# Point mutations in a minibinder against ribosomal protein bS20

The binder covered a largely helical surface of the small ribosomal subunit protein bS20 from the Terrabacteria group. This surface was rich in arginine and lysine, with aliphatic and neutral polar side chains between them, and it extended to the C-terminus of the target sequence. All structures and binding effects described here were computed, and none was measured.

Target sequence: MTSKKSAQKAARVSQRKAQRNKSIHSSVKTAVTKARKLILQNDLDAAQEAVKQAVKALDKAAQKGVIHPNNAARRKSRLMKRLNQTLAASQRQEE

Starting binder, 92 residues: SAEERAHIATFRAVMAEADQPGDTTDPPGRERVEDRLVDGLVALRSLHVDIKRMIRRLPPGSPEAQRGERLARAVAHQFERLTRRAIALMDQ

Structure prediction before any mutation:
Amino acid sequence: MTSKKSAQKAARVSQRKAQRNKSIHSSVKTAVTKARKLILQNDLDAAQEAVKQAVKALDKAAQKGVIHPNNAARRKSRLMKRLNQTLAASQRQEE
Amino acid sequence: SAEERAHIATFRAVMAEADQPGDTTDPPGRERVEDRLVDGLVALRSLHVDIKRMIRRLPPGSPEAQRGERLARAVAHQFERLTRRAIALMDQ
Repeated sequence: MTSKKSAQKAARVSQRKAQRNKSIHSSVKTAVTKARKLILQNDLDAAQEAVKQAVKALDKAAQKGVIHPNNAARRKSRLMKRLNQTLAASQRQEE
Repeated sequence: SAEERAHIATFRAVMAEADQPGDTTDPPGRERVEDRLVDGLVALRSLHVDIKRMIRRLPPGSPEAQRGERLARAVAHQFERLTRRAIALMDQ
């Protein structure tokens, strides 16, 4: 009897965690994709803001244990590198 | 020139990395291909700027400037092609 109730509770908890994790993954995907598109469009002001928001989403996902901190750090580093390269190229173009 | 040869080498290296087909059947695979494409596209834009700056330092109409312009067009063509591929993956 208690074994069956424990299994039912474990299943409900597992489903809620899976749904929350899916939502957080989707938020990260959306924020990162937006930052990528704005970088490629060379929309520098919007890209800087979108990268900030993507960094926040990655940090939140890592803090909640949805992605590994090393994964978040790598992805943030890559976004910042891309943004900085785009900003530097824009400056060289104007010179 | 050494600068021209360096730009050609950079172009080849970027394309070798970015233009791989990759496995896009699942979300992690698509993300890895998107990642490589975005890195390549940012590198190609930077390269195009540097090639145009090189051309500005050359005599107009010279053979060196003409080669530089052909290289810039090739880089721009690949940038446009890979951009379409990246956007298509992002929209899946």

Helix 2 of the binder supplied most of the starting interface. Its Glu31, Glu34, Asp35 and Asp39 faced a basic patch formed by target Arg36, Arg74, Arg75, Arg78 and Arg82, while its later turns ran past target Leu40, Gln85 and Arg92. Helix 3 added contacts around target Lys37. Each mutant was made from, and compared with, the best design up to that point, termed the baseline.

## 1. Asp35Tyr

By the model's reckoning, the Asp35Tyr mutant was a far weaker binder than the baseline. In binder helix 2, Asp35 had formed salt bridges with target Arg36, Arg74, Arg78 and Arg82, as well as a backbone hydrogen bond with Arg82. Tyrosine lay against target Arg36 and Arg78 and hydrogen-bonded to Arg36. A neutral ring was probably a poor substitute for a carboxylate amid so much positive charge, and Asp35 was retained.

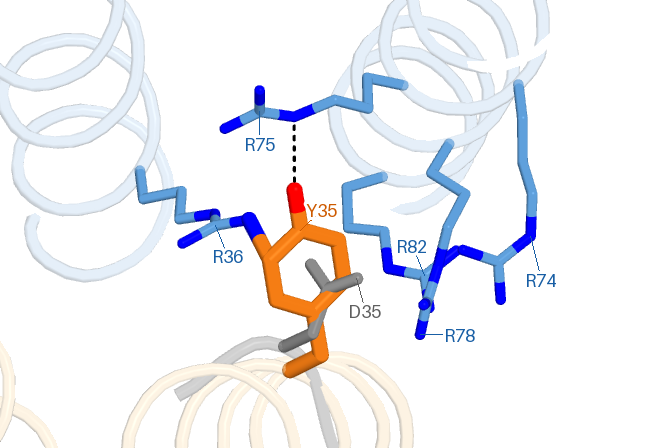
Asp35Tyr is shown with target Arg36, Arg74, Arg75, Arg78 and Arg82, with the old side chain in gray, the new one in orange and the target residues in blue. The close-ups each come from a single predicted structure, whose polar contacts are dashed; only those that persist from model to model count as bonds in the text.

## 2. Thr83Lys

Thr83Lys raised the predicted affinity. The threonine, in binder helix 3, had made no persistent contact with the target, and the lysine only grazed target Leu40. So slight a contact did not explain the gain. The mutation was carried forward into the new baseline.

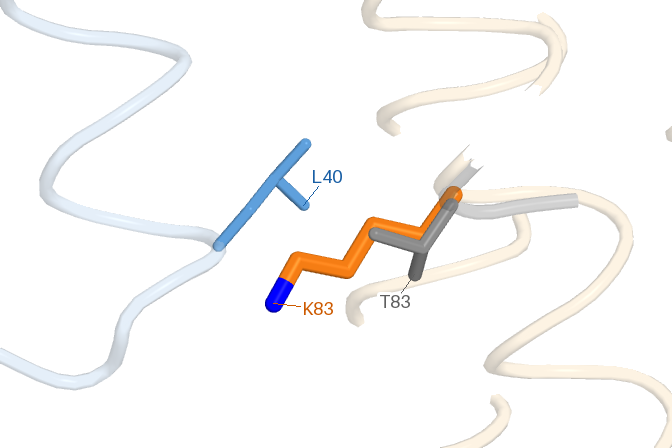
Thr83Lys is shown with target Leu40.

## 3. Val42Glu

With Val42Glu, computed binding came out far weaker than for the baseline. Val42, midway along binder helix 2, had rested against target Arg82 and Gln85, whereas glutamate only brushed Gln85 and Thr86. The charged network also shifted: binder Glu31 exchanged target Arg36 for Arg74 and Arg78, and binder Asp35 lost its salt bridges to Arg36 and Arg74. Despite the nearby arginine, this site appeared to favor nonpolar packing over added negative charge. Val42 was kept.

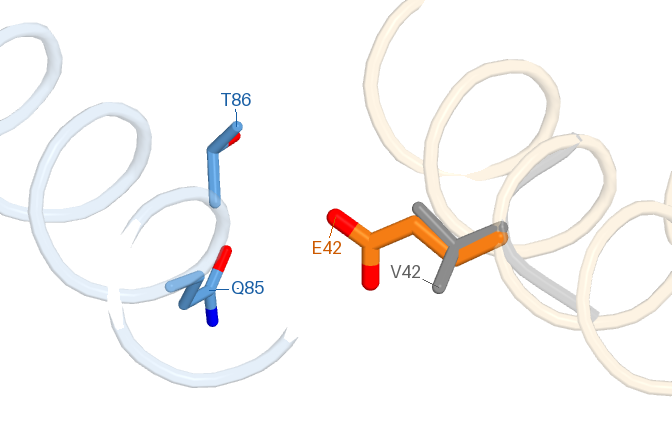
Val42Glu is shown with target Gln85 and Thr86, with the previous binder superimposed on the new pose.

## 4. Glu31Arg

The prediction for Glu31Arg was essentially flat binding. Glu31, early in binder helix 2, had formed salt bridges with target Arg36 and Arg75, while arginine found no lasting partner. Binder Asp35 also lost its bridge to target Arg74, and binder Val38 its packing against target Arg36. Tolerance of a charge reversal suggested that the ion pairs of Glu31 contributed little on balance, as is common for exposed salt bridges. The baseline was unchanged.

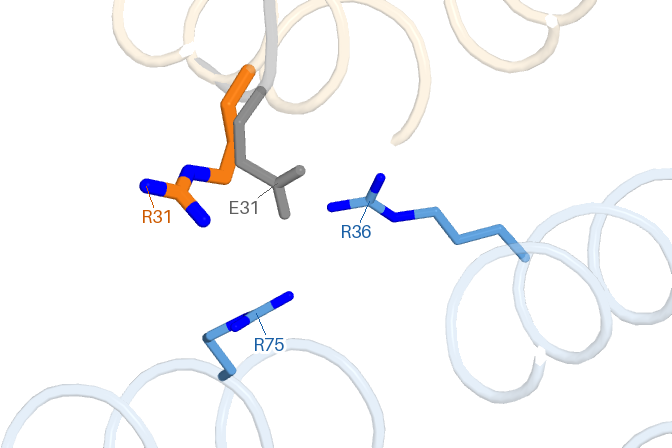
Glu31Arg is shown with target Arg36 and Arg75.

## 5. Asp39Trp

For Asp39Trp, modelled binding was greatly weakened relative to the baseline. Asp39 in binder helix 2 had paired with target Arg78 and Arg82, and tryptophan made no stable contact in its place. Binder Glu31 moved from target Arg36 to Arg74 and Arg78, while binder Asp35 lost its bridges to Arg36 and Arg74. The likely cost was the removal of a well-placed negative charge with no compensating packing. Asp39 was retained.

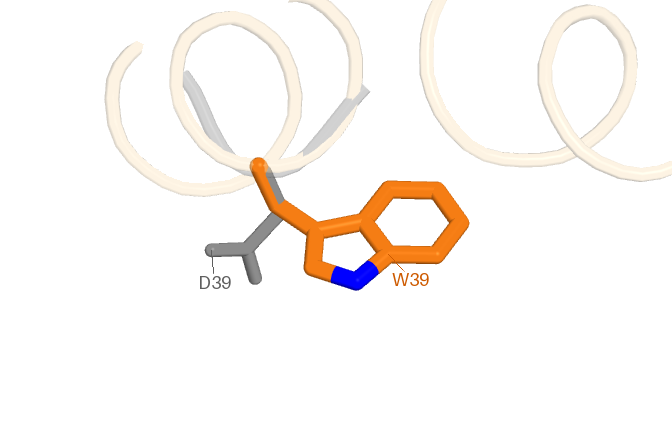
Asp39Trp is shown with the previous binder superimposed on the new pose and no target residue near enough to be drawn.

## 6. Val42Trp

In brief, the predicted result of Val42Trp was much worse binding. Like valine, tryptophan packed against target Arg82 and Gln85, and it also reached Thr86. One turn away, however, binder Val38 lost contact with target Arg36 and Leu40, and binder Glu31 switched from target Arg36 to Arg74. The indole may have been too bulky to let the neighboring part of the helix sit closely. The mutation was not kept.

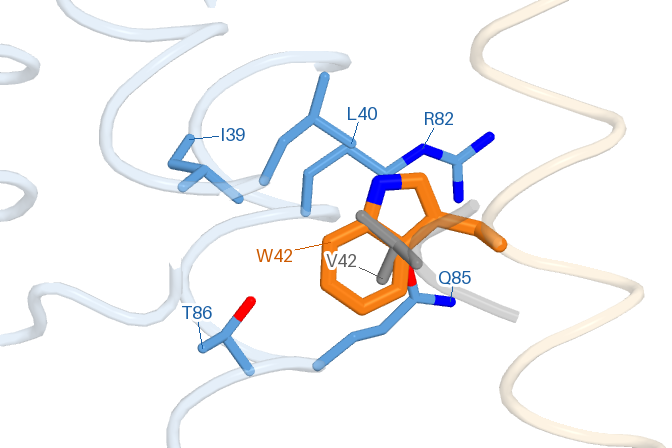
Val42Trp is shown with target Ile39, Leu40, Arg82, Gln85 and Thr86.

## 7. Val49Asp

The model rated Val49Asp a far weaker binder than the baseline. Val49, late in binder helix 2, had packed against target Arg92 and Gln93. Aspartate formed no salt bridge with that arginine and scarcely reached Gln93. Binder Ser46 lost its hydrogen bond to target Arg92, and binder Arg45 lost contacts with target Leu40 and Asn42, although binder Met90 gained a backbone hydrogen bond with target Lys29. Losing the valine's nonpolar surface plausibly loosened this end of the helix. Val49 stayed.

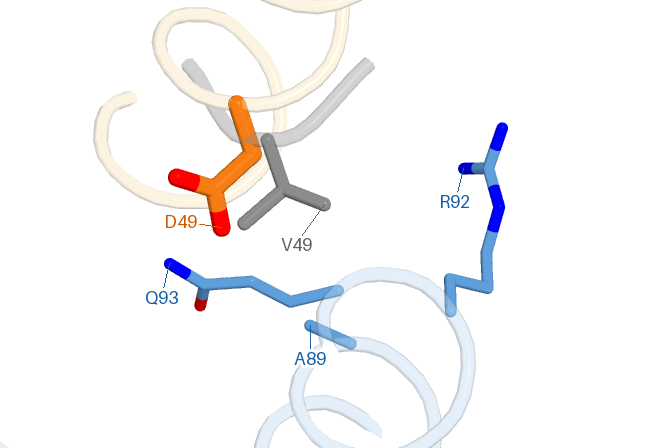
Val49Asp is shown with target Ala89, Arg92 and Gln93.

## 8. Val42Leu

Val42Leu left the predicted affinity about unchanged. Leucine kept the contact with target Arg82 and packed against Ile39 in place of Gln85. Binder Lys83 settled against target Leu40, while binder Glu31 and Asp35 gave up some arginine contacts. Taken with the glutamate and tryptophan mutants, this suggested that binder position 42 suited an aliphatic side chain of moderate size. The baseline kept valine.

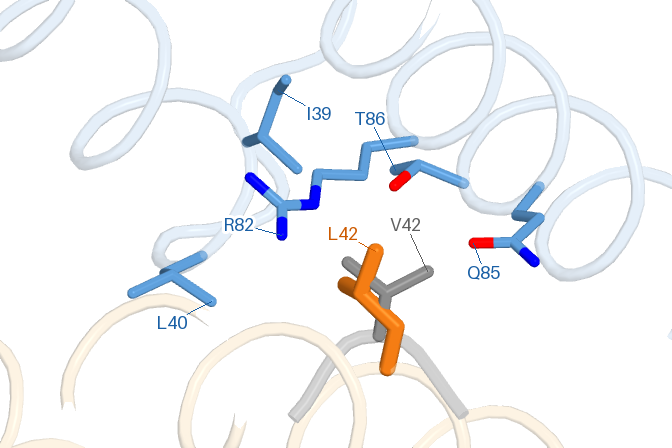
Val42Leu is shown with target Ile39, Leu40, Arg82, Gln85 and Thr86.

## 9. His7Met

With His7Met, computed binding came out about equal to the baseline. Neither side chain at this site in binder helix 1 made sustained contact with the target, consistent with the neutral result. Binder Arg45 lost its packing against target Leu40 and its hydrogen bond to target Asn42, apparently at little cost. His7 was retained.

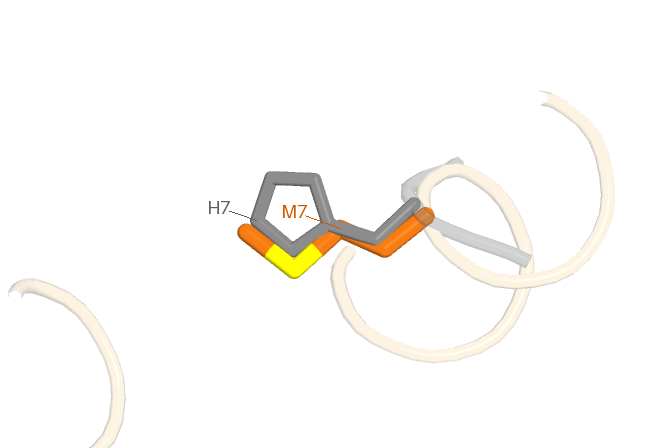
His7Met is shown with no target residue near enough to be drawn.

## 10. Val49Asn

For Val49Asn, predicted binding was sharply down. The valine's packing against target Arg92 and Gln93 gave way to a marginal contact with Gln93. Binder Val42 parted from target Arg82 and binder Arg45 lost contacts with target Leu40 and Asn42, while binder Met90 gained a backbone hydrogen bond with target Lys29. Because asparagine is neutral, the loss it shared with aspartate pointed to polarity or shape more than charge. The baseline stood.

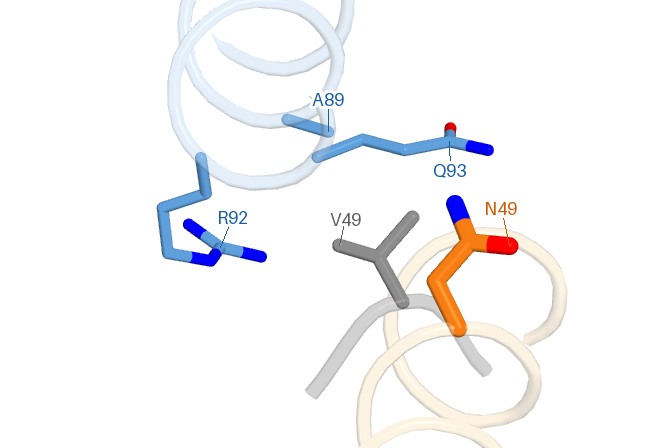
Val49Asn is shown with target Ala89, Arg92 and Gln93.

## 11. Val49His

The Val49His mutation greatly weakened modelled binding relative to the baseline. Histidine preserved the packing against target Arg92 and Gln93 and added a hydrogen bond to the Arg92 backbone. However, binder Ser46 lost its hydrogen bond to that arginine, and binder Arg45 again lost contacts with target Leu40 and Asn42. Contact alone therefore seemed insufficient, and the site probably preferred the compact, nonpolar shape of valine, which was kept.

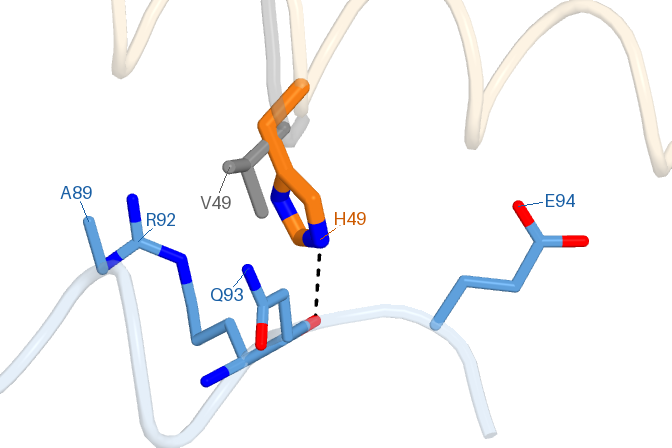
Val49His is shown with target Ala89, Arg92, Gln93 and Glu94.

## 12. Val38Asp

In a word, the computed verdict on Val38Asp was better. Val38 in binder helix 2 had packed against target Arg36, Leu40 and Arg82. Aspartate gave up Leu40, stayed against Arg82 and formed salt bridges with Arg36 and Arg82. Target Arg36 in turn released binder Glu31 and Asp35 and packed against binder Glu34, while Glu31 paired with target Arg74. The new ion pairs presumably outweighed the approach of binder Arg30 to the like-charged target Lys29 and the lost packing of binder Arg45 against target Leu40. Asp38 joined Lys83 in the baseline.

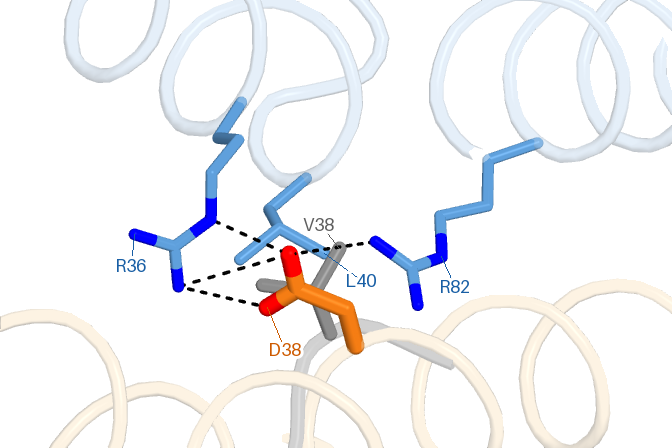
Val38Asp is shown with target Arg36, Leu40 and Arg82.

## 13. Asp38Tyr

According to the model, the Asp38Tyr mutant bound far more weakly than the new baseline. Tyrosine lay against target Ile39, Leu40 and Arg82 and hydrogen-bonded to Thr86 and the Arg82 backbone, but the salt bridges to Arg36 and Arg82 were gone. Binder Glu34 and Asp35 also lost packing against target Arg36 and Arg78, respectively. The large ring probably disturbed its neighbors while offering no charge in return. Asp38 was retained.

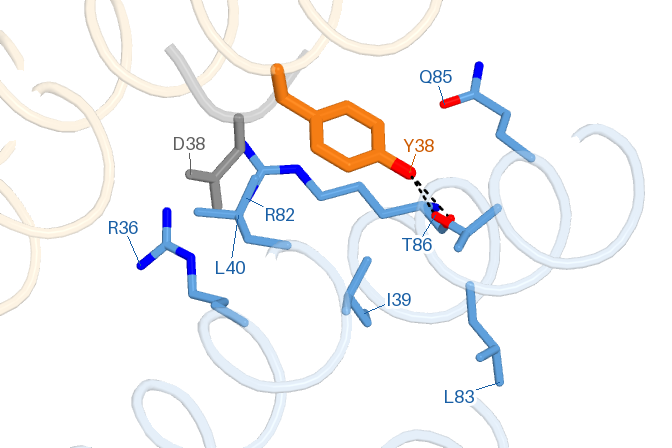
Asp38Tyr is shown with target Arg36, Ile39, Leu40, Arg82, Leu83, Gln85 and Thr86.

## 14. Asp38Asn

Asp38Asn lowered the predicted affinity by a wide margin. Asparagine still rested against target Arg82 but could not reproduce the salt bridges to Arg36 and Arg82, and binder Glu34 and Asp35 lost the same packing as in the tyrosine mutant. Since asparagine is close to aspartate in size and shape, the comparison implied that aspartate owed its advantage to charge. The mutation was not carried forward.

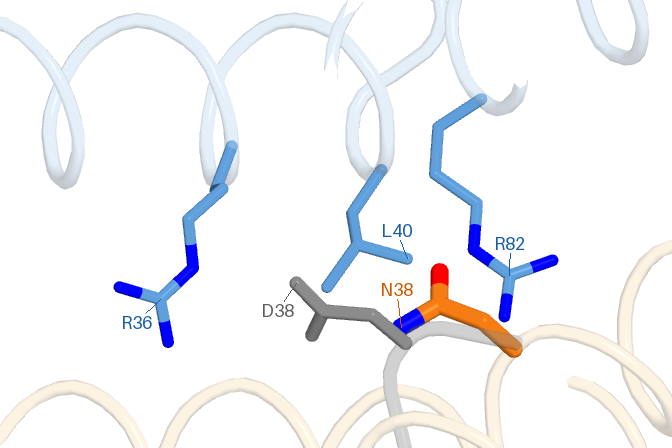
Asp38Asn is shown with target Arg36, Leu40 and Arg82.

## 15. Asp38Ile

With Asp38Ile, modelled binding came out roughly level with the baseline. Isoleucine replaced the salt bridges with packing against target Arg36, Leu40 and Arg82. Binder Glu31 and Asp35 gained bridges to target Arg75 and Arg36, respectively, and binder Arg30 no longer lay close to target Lys29. Charge at this position thus appeared dispensable given a well-fitting nonpolar group, with isoleucine perhaps filling the site more fully than valine had. The baseline kept Asp38.

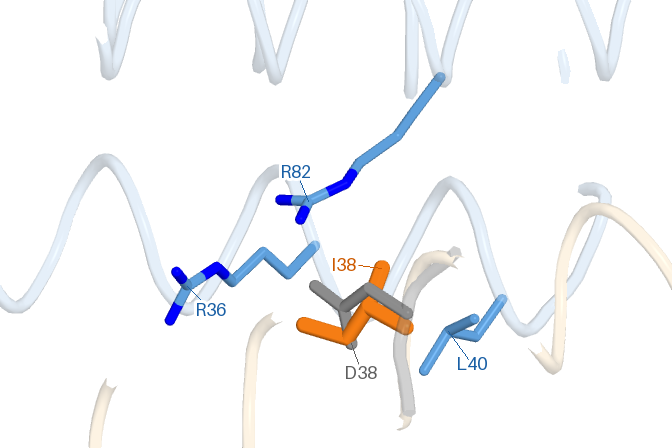
Asp38Ile is shown with target Arg36, Leu40 and Arg82.

## 16. Ser46Glu

The prediction for Ser46Glu was a drop in binding. Ser46 in binder helix 2 had hydrogen-bonded to target Arg92. Glutamate only skimmed target Gln85, Ala89 and Arg92 and formed no salt bridge, although binder Arg45 gained packing against target Thr86. The longer side chain was probably poorly placed to engage the arginine, and Ser46 was retained.

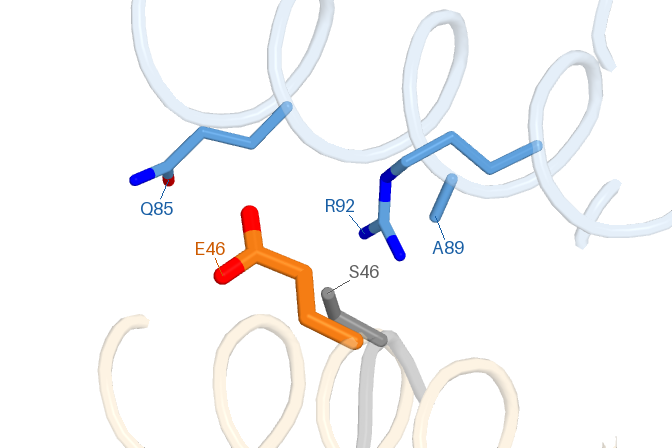
Ser46Glu is shown with target Gln85, Ala89 and Arg92.

## 17. Asp38Glu

The computed effect of Asp38Glu was, in short, neutral. Glutamate preserved the salt bridges with target Arg36 and Arg82 and the packing against Arg82, and it also reached Leu40. Binder Glu34 lost its packing against target Arg36. The site seemed to accept an acidic side chain of either length, and the baseline was unchanged.

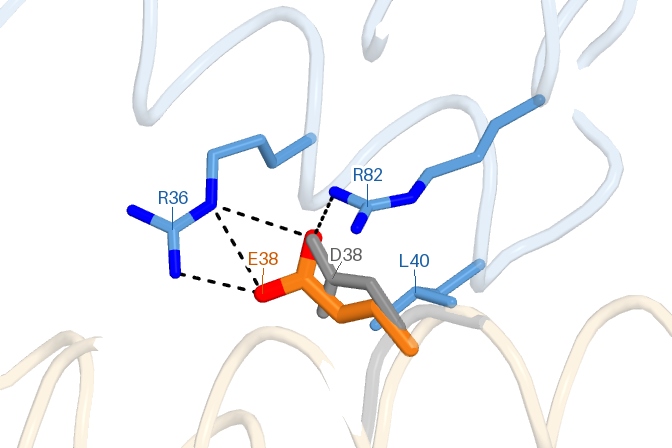
Asp38Glu is shown with target Arg36, Leu40 and Arg82.

## Best design and preferences of the target

The best design carried Thr83Lys and Val38Asp. It was predicted to bind far better than the starting binder, and its interface was modelled with confidence.

Final binder sequence: SAEERAHIATFRAVMAEADQPGDTTDPPGRERVEDRLDDGLVALRSLHVDIKRMIRRLPPGSPEAQRGERLARAVAHQFERLKRRAIALMDQ

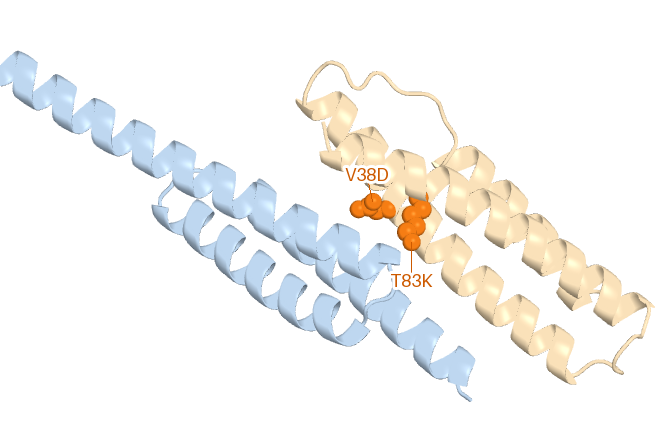
The final complex is shown with the target in pale blue, the binder in pale orange and the side chains that differ from the start as orange spheres.

The predictions favored a binder helix that presented carboxylates to target Arg36, Arg78 and Arg82. Binder Asp35 and Asp39 appeared central, although each was compared only with a large aromatic residue. Binder position 38 did best with aspartate, glutamate or isoleucine, less well with valine, and poorly with asparagine or tyrosine. Lysine was preferred to threonine at binder position 83, where it finally lay against target Gln41, but the reason remained unclear. Binder positions 7 and 31 tolerated the one mutation tried at each.

Farther along helix 2, toward target Gln85, Arg92 and Gln93, the predictions favored modest, uncharged side chains at the sites tested: valine or leucine at binder position 42, serine at 46 and valine at 49. They argued against bulky aromatics at positions 35, 38, 39 and 42, against polar replacements at 49, and against acids at 42, 46 or 49, where proximity to a target arginine did not yield a salt bridge.